The target is an XRE family transcriptional regulator from Clostridia, possibly a single domain of the full protein. The binder is a nanobody directed at a mostly helical site where nonpolar and charged side chains lie close together. Every statement about binding comes from a computed assessment of a modelled structure, and nothing is measured.

Target sequence: MKREKLITLRKKSNLTQVQVADMVAINRSHYGFIENGERNPSFEVAHKISDAFGVTIEEAFPEEIFFGNRCYIKKQESA

Starting nanobody: QVQLVESGGGLVQAGGSLRLSCVVSGSTGSRVLMGWYRQAPGKQRELVAAINRLGLTAYVDSVKGRFTISKDNAKKTVYLQMNSLKPEDTADYFCNLRNLGGPPSEVWGQGTQVTVSS

The two are predicted to dock like this:
């Protein structure tokens, strides 16, 4: 599932995926995998992405919980 | 209110260097992205370089390896070091501040002209 919040934030910043990857010092394809939902970021990477966009980690990664350096998906209550 | 004042532009021969400065006055938020844009006559304004509050940077490919964006938080100043200048770098250069943490907002400087002669 694509991380639509990241897509919106990146476009507000007027940055390409490559430019974001360079800014946070990660592999050029790594950011794309995170944005497309193909990979979960470490806490360190998520923090750098959030700061690159000028928002909190909770704003950039609303569906995630970070414990240590690991990313967990928030459990939603079933109806 | 935030104001941006650029300086450091001028006429320089190809292969030369210039350093642009952008002094920020007024109170900024903590969630800002600063950058340099340029606009040549008849062309759209384009991003050249950006820097965030942690000092992480991004560049347009055409300037990568030649230009360096940096900042001095104590002086509230953002710099663009331009090396190995080419005639195609000739443009009006604008400092920009984007506030990304709340409602989108943006501040532009008045610009500083860079002319690179062959």
């Amino acid at each position: 599932m694509k991380r639509e919040k990241l897509i919106t934030l990146r476009k507000k910043s007027n940055l390409t995926q490559v430019q974001v990857a360079d800014m946070v010092a990660i592999n050029r394809s790594h950011y794309g995998f995170i944005e497309n939902g193909e990979r979960n970021p470490s806490f360190e990477v998520a923090h750098k992405i959030s700061d690159a966009f000028g928002v909190t980690i909770e704003e950039a990664f609303p569906e995630e919980i970070f414990f240590g350096n690991r990313c967990y998906i928030k459990k939603q209550e079933s109806a | 209110q935030v104001q941006l004042v650029e300086s450091g532009g001028g006429l320089v021969q190809a292969g030369g260097s210039l350093r642009l400065s952008c002094v920020v006055s007024g109170s900024t938020g903590s969630r800002v992205l600063m950058g340099w844009y340029r606009q040549a006559p008849g062309k759209q304004r384009e991003l050249v370089a950006a820097i965030n509050r942690l000092g992480l940077t991004a560049y347009v490919d055409s300037v990568k390896g030649r230009f360096t964006i940096s900042k001095d938080n104590a002086k509230k100043t953002v710099y663009l070091q331009m090396n190995s200048l080419k005639p195609e770098d000739t443009a009006d250069y604008f400092c920009n501040l984007r506030n990304l943490g709340g409602p989108p907002s943006e501040v532009w400087g008045q610009g500083t002209q860079v002319t690179v002669s062959s």

Numbering is sequential along each chain and follows no antibody scheme. At the start, CDR1 places L33 against target S13 and L15, while R31 forms a salt bridge with target E59. In CDR2, L54 rests on target D51, L56 on M23, and A58 on Q19 and M23. In CDR3, R98 lies against target S13 and N14, and L100 against S13 and F53. Framework K64 pairs with target D22. All substitutions are in the binder, and each mutant is built on and compared with the best design so far.

L56->G is predicted to be favorable against this target. The CDR2 leucine packs against target M23, which glycine only grazes, but binder L33 and N52 now both reach that methionine. Removing a branched side chain may let these neighbors settle closer. G56 is carried forward.

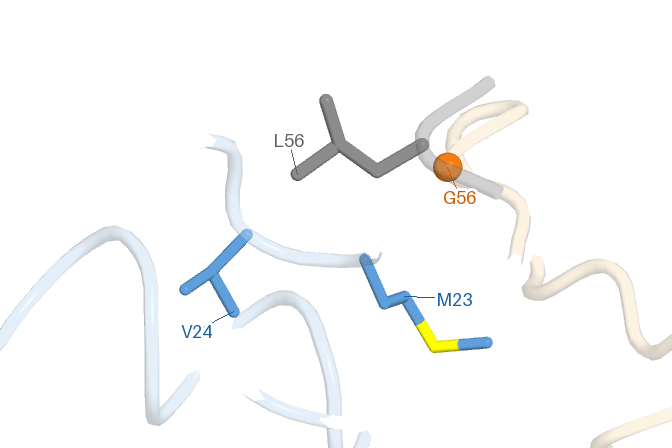
L56->G beside target M23 and V24, with the old side chain in gray, the new one in orange and target residues in blue. Dashes in these pictures mark polar contacts in a single prediction; the discussion ignores those that don't recur across predictions.

In a word, the prediction for L54->V/L100->F is worse. Before the change, L54 in CDR2 covers target D51, and L100 in CDR3 contacts target K12, S13 and F53, with a backbone hydrogen bond to K12. The mutant cannot be placed reliably on the target. Either the shorter valine or the larger ring could be responsible, and both leucines stay.

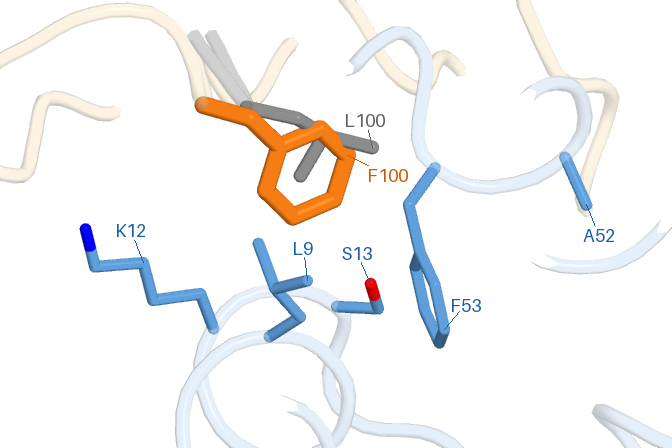
L100->F with target L9, K12, S13, A52 and F53.

For G56->M/G101->F/G102->N, binding is expected to be stronger than that of the best design so far. M56 spans target M23, V24, D51 and A52, and F101 in CDR3 meets target L9 and V55, where glycine had no steady contact. N102 loses the backbone hydrogen bond from G102 to target K12. Elsewhere, binder N52 gains a hydrogen bond to the target D51 backbone, and L33 and A58 leave target M23. Binder D61 pairs with target R28 but also nears the like charge of D22. Added nonpolar burial plausibly drives the gain, although no single substitution can be credited. All three are kept.

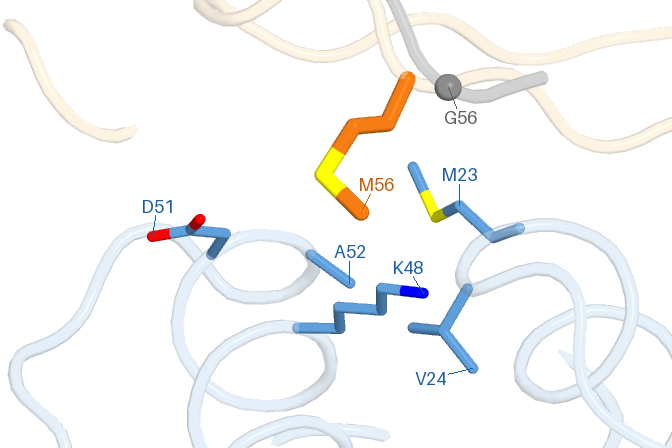
G56->M among target M23, V24, K48, D51 and A52.

M56->L/A58->N/L100->I is computed to be strongly unfavorable and is discarded. It alters the broad contact of M56, the small A58 against target Q19, and L100 against target K12 and S13. No dependable binding arrangement emerges. The earlier gain from removing L56 suggests that leucine fits here less well than flexible methionine, but the other two changes may also contribute.

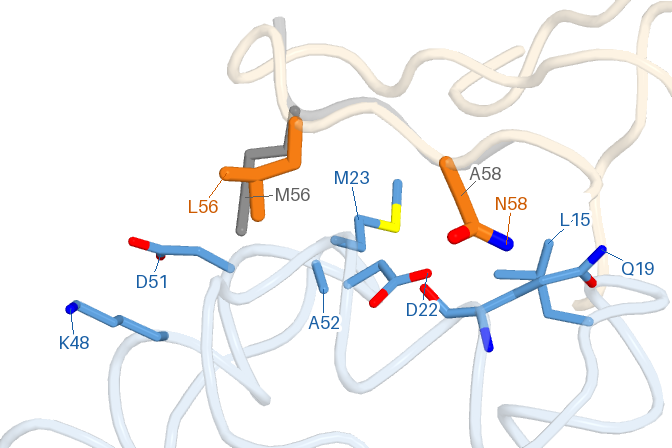
M56->L/A58->N laid onto the earlier design's pose, near target L15, Q19, D22, M23, D51 and A52.

The modelled verdict on P103->L is better, and the substitution is retained. Neither residue at this CDR3 position touches the target steadily, so contacts do not explain the result. Replacing proline might free the loop backbone.

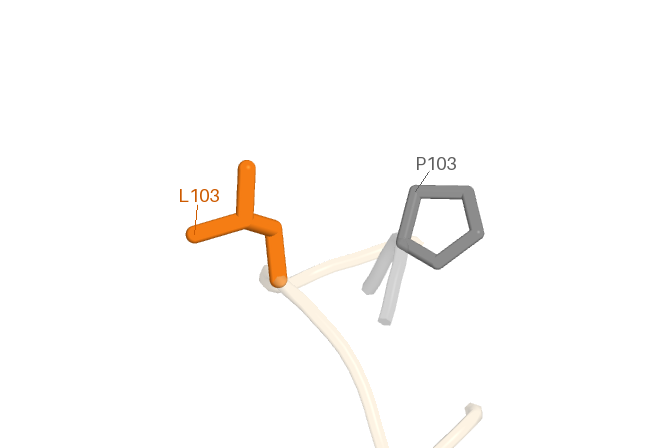
P103->L, with no target residue close enough to be drawn.

The Y59->F/R98->Y/L100->A mutant is expected to bind far more weakly than the best design so far and is dropped. Y59 in CDR2 only brushes target Q19, whereas R98 and L100 together cover target S13, N14 and F53. The mutant has no well-defined position on the target. Swapping a flexible arginine for a ring while shortening the nearby leucine could undo the CDR3 packing.

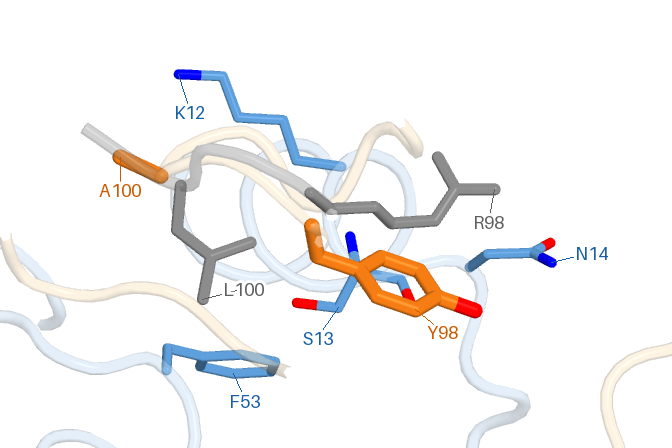
R98->Y/L100->A laid onto the earlier design's pose, with target K12, S13, N14 and F53.

For N52->M, the prediction is strongly unfavorable. This CDR2 asparagine touches target M23 and hydrogen-bonds to the backbone of target D51 and A52, near the end of a helix. With methionine, the model finds no reliable complex. An amide can donate hydrogen bonds to exposed backbone carbonyls, which the longer, nonpolar methionine cannot do. Since this is the only change, N52 appears essential to the modelled interface, and it stays.

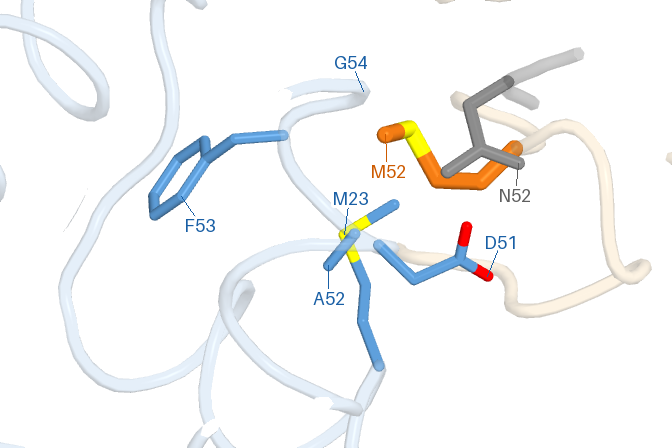
N52->M with target M23, D51, A52, F53 and G54.

In short, L54->R/A58->E/L100->I is predicted to be much worse. The original residues pack against target D51, Q19 and S13/F53, respectively, and the mutant's placement is uncertain. Arginine could in principle pair with target D51, but glutamate might be repelled by target D22, and isoleucine branches closer to the backbone than leucine. The effects cannot be separated, and none of the changes is kept.

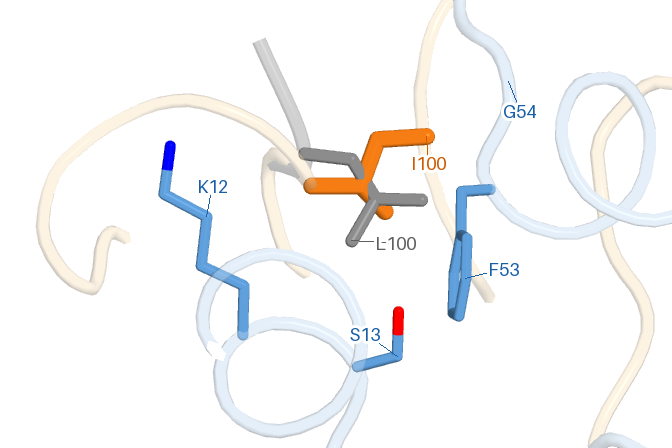
L100->I laid onto the earlier design's pose, with target K12, S13, F53 and G54.

With M56->Y/Y59->N/L100->W, binding is expected to fall well below that of the best design so far. Rigid rings replace M56, which lies across target M23, V24, D51 and A52, and L100, which meets target S13 and F53. The marginal contact of Y59 with target Q19 is also altered. No convincing complex forms, possibly because the rings crowd these surfaces, and the mutant is set aside.

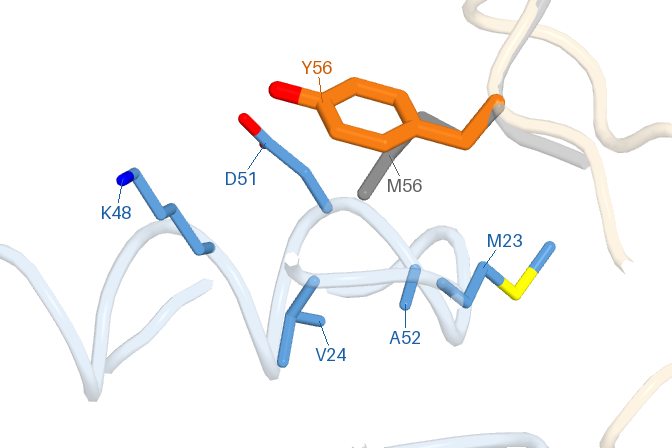
M56->Y laid onto the earlier design's pose, among target M23, V24, K48, D51 and A52.

N52->Y/N102->D is modelled as highly unfavorable and is not retained. It removes the amide that bonds to the target D51 and A52 backbone, and adds a charge at position 102, which in this model of the parent has a backbone hydrogen bond to target K12. The mutant cannot be positioned with confidence. Given the methionine result, losing N52 could be enough to explain this.

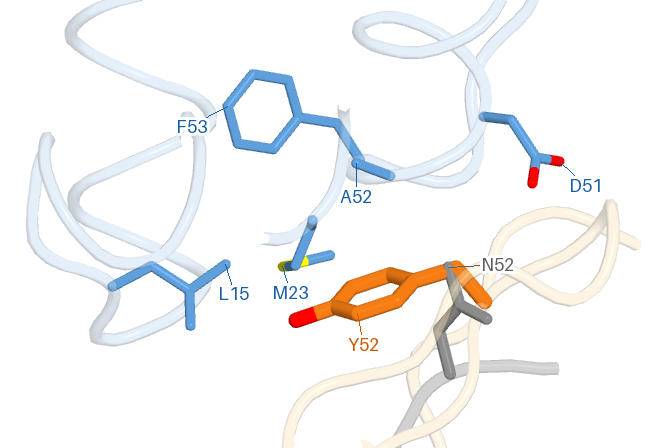
N52->Y with target L15, M23, D51, A52 and F53.

The computed verdict on N52->Y/R98->S is much worse, and it is discarded. Besides giving up the N52 hydrogen bonds, it shortens the side chain lying along target S13 and N14. Again no reliable arrangement is found. Both larger replacements for N52 are consistent with a need for a compact hydrogen-bond donor, while the separate cost of S98 remains unknown.

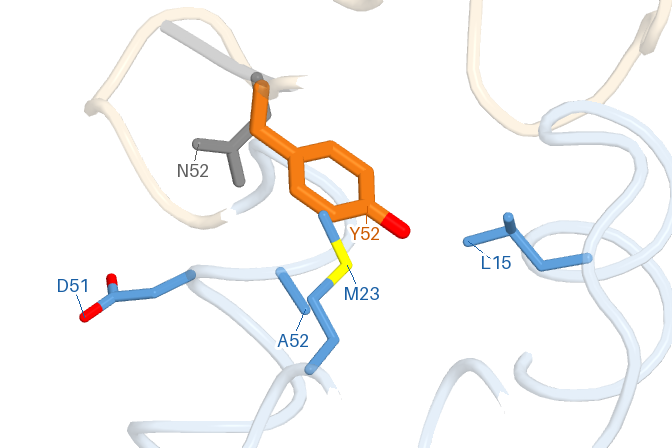
N52->Y laid onto the earlier design's pose, with target L15, M23, D51 and A52.

For R31->A/R53->E, binding is expected to exceed that of the best design so far. R31 in CDR1 forms a salt bridge with target E59 and both packs against and hydrogen-bonds to target G54, whereas alanine scarcely reaches G54. Position 53 in CDR2 has no steady contact before or after. Binder R98 gains a hydrogen bond to the target K12 backbone and F101 packs against target V55, while L100 leaves target S13. A small repositioning of CDR3 may outweigh the lost salt bridge. Both substitutions are carried forward.

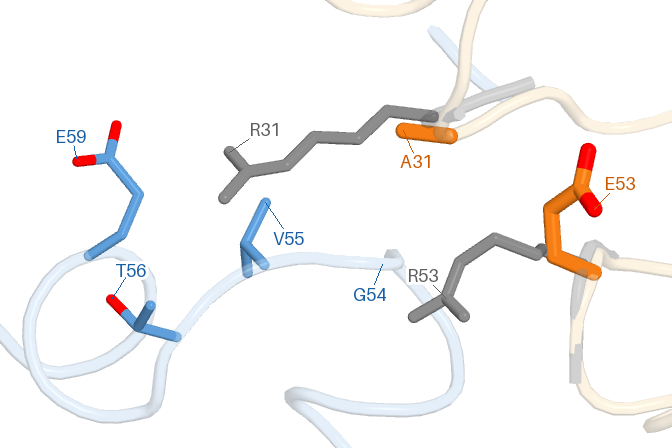
R31->A/R53->E with target G54, V55, T56 and E59.

L100->F alone is predicted to be unfavorable. Leucine contacts target K12 and F53, while phenylalanine contacts K12 and S13 and no longer reaches F53. The ring seems less able to fit against the target's aromatic side chain, which may also have contributed to the earlier L54->V/L100->F result. L100 stays.

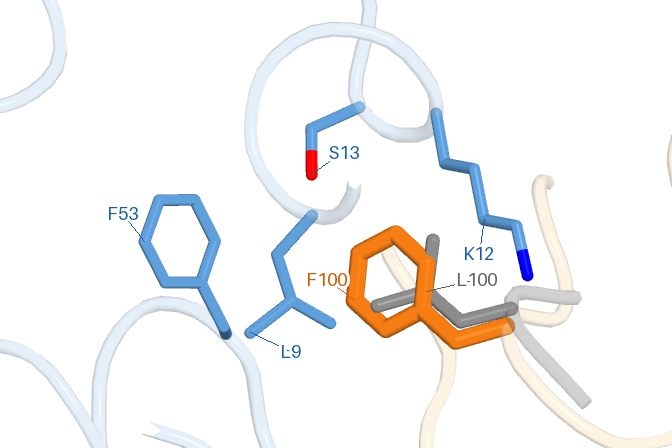
L100->F with target L9, K12, S13 and F53.

Summed up in a word, the prediction for L33->V/F101->L is better. The smaller side chains preserve the contacts of position 33 with target S13 and of position 101 with target V55. Binder S30 gains a hydrogen bond to the target G54 backbone, A58 regains target M23, and L100 regains target S13. N52 leaves target M23, and binder D61 is no longer close to target D22. Reduced bulk may allow closer seating, and the pair is kept.

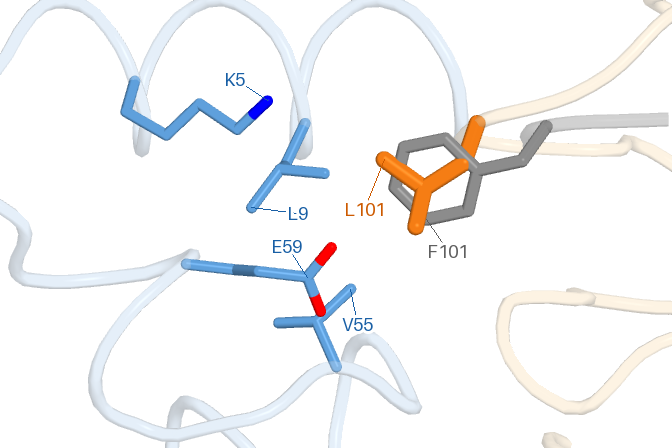
F101->L with target K5, L9, V55 and E59.

A58->L/L101->I is expected to bind far more weakly than the best design so far and is dropped. A58 fits against target Q19 and M23, and L101 against target V55, but the mutant has no dependable placement. Every larger residue tried at position 58 accompanies a steep predicted loss, suggesting limited room, although each comes with other changes.

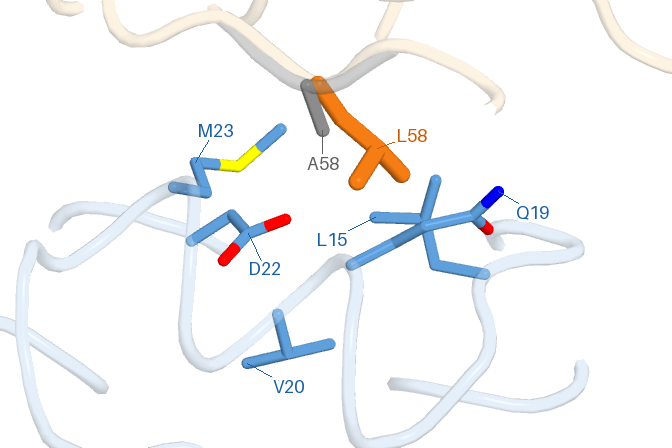
A58->L laid onto the earlier design's pose, with target L15, Q19, V20, D22 and M23.

T57->Y is predicted to have essentially no effect and is not adopted. Both residues at this CDR2 position only skim target D22 and M23, so the ring probably adds little buried surface.

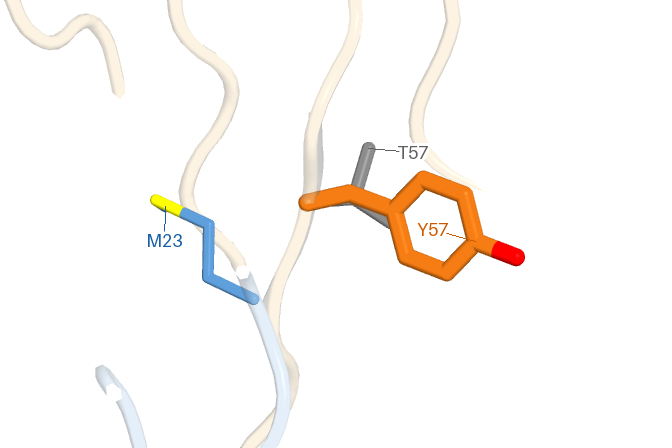
T57->Y beside target M23.

The best design overall carries R31->A/L33->V/R53->E/L56->M/G101->L/G102->N/P103->L. It is predicted to bind far better than the starting nanobody, with a confidently modelled interface.

Final nanobody: QVQLVESGGGLVQAGGSLRLSCVVSGSTGSAVVMGWYRQAPGKQRELVAAINELGMTAYVDSVKGRFTISKDNAKKTVYLQMNSLKPEDTADYFCNLRNLLNLPSEVWGQGTQVTVSS

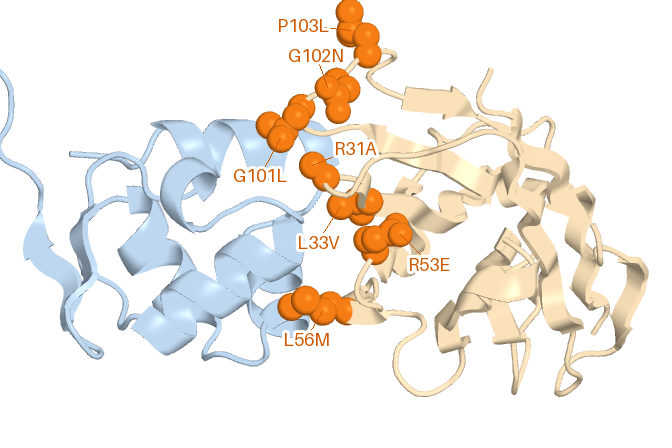
The final complex, with the target in pale blue, the binder in pale orange and side chains that differ from the start as orange spheres.

The predictions favor a binder that combines hydrogen bonds to the target backbone with moderately sized nonpolar side chains. The clearest preferences are for N52, bonding to the backbone of target D51 and A52, and for L100 over phenylalanine against target K12, S13 and F53. With less direct evidence, they favor flexible M56 across target M23, V24, D51 and A52, small A58 at Q19 and M23, L54 on D51, V33 on S13, and L101 on V55. R98 covers target S13 and N14 and bonds to the K12 backbone. Binder S30, Y37 and K64 add polar contacts with target G54, N14 and D22, respectively, although none is varied here, and the salt bridge to target E59 appears dispensable. The predictions argue against replacing N52 or L100 and, more tentatively, against enlarging position 58 or placing a branched or aromatic side chain at position 56.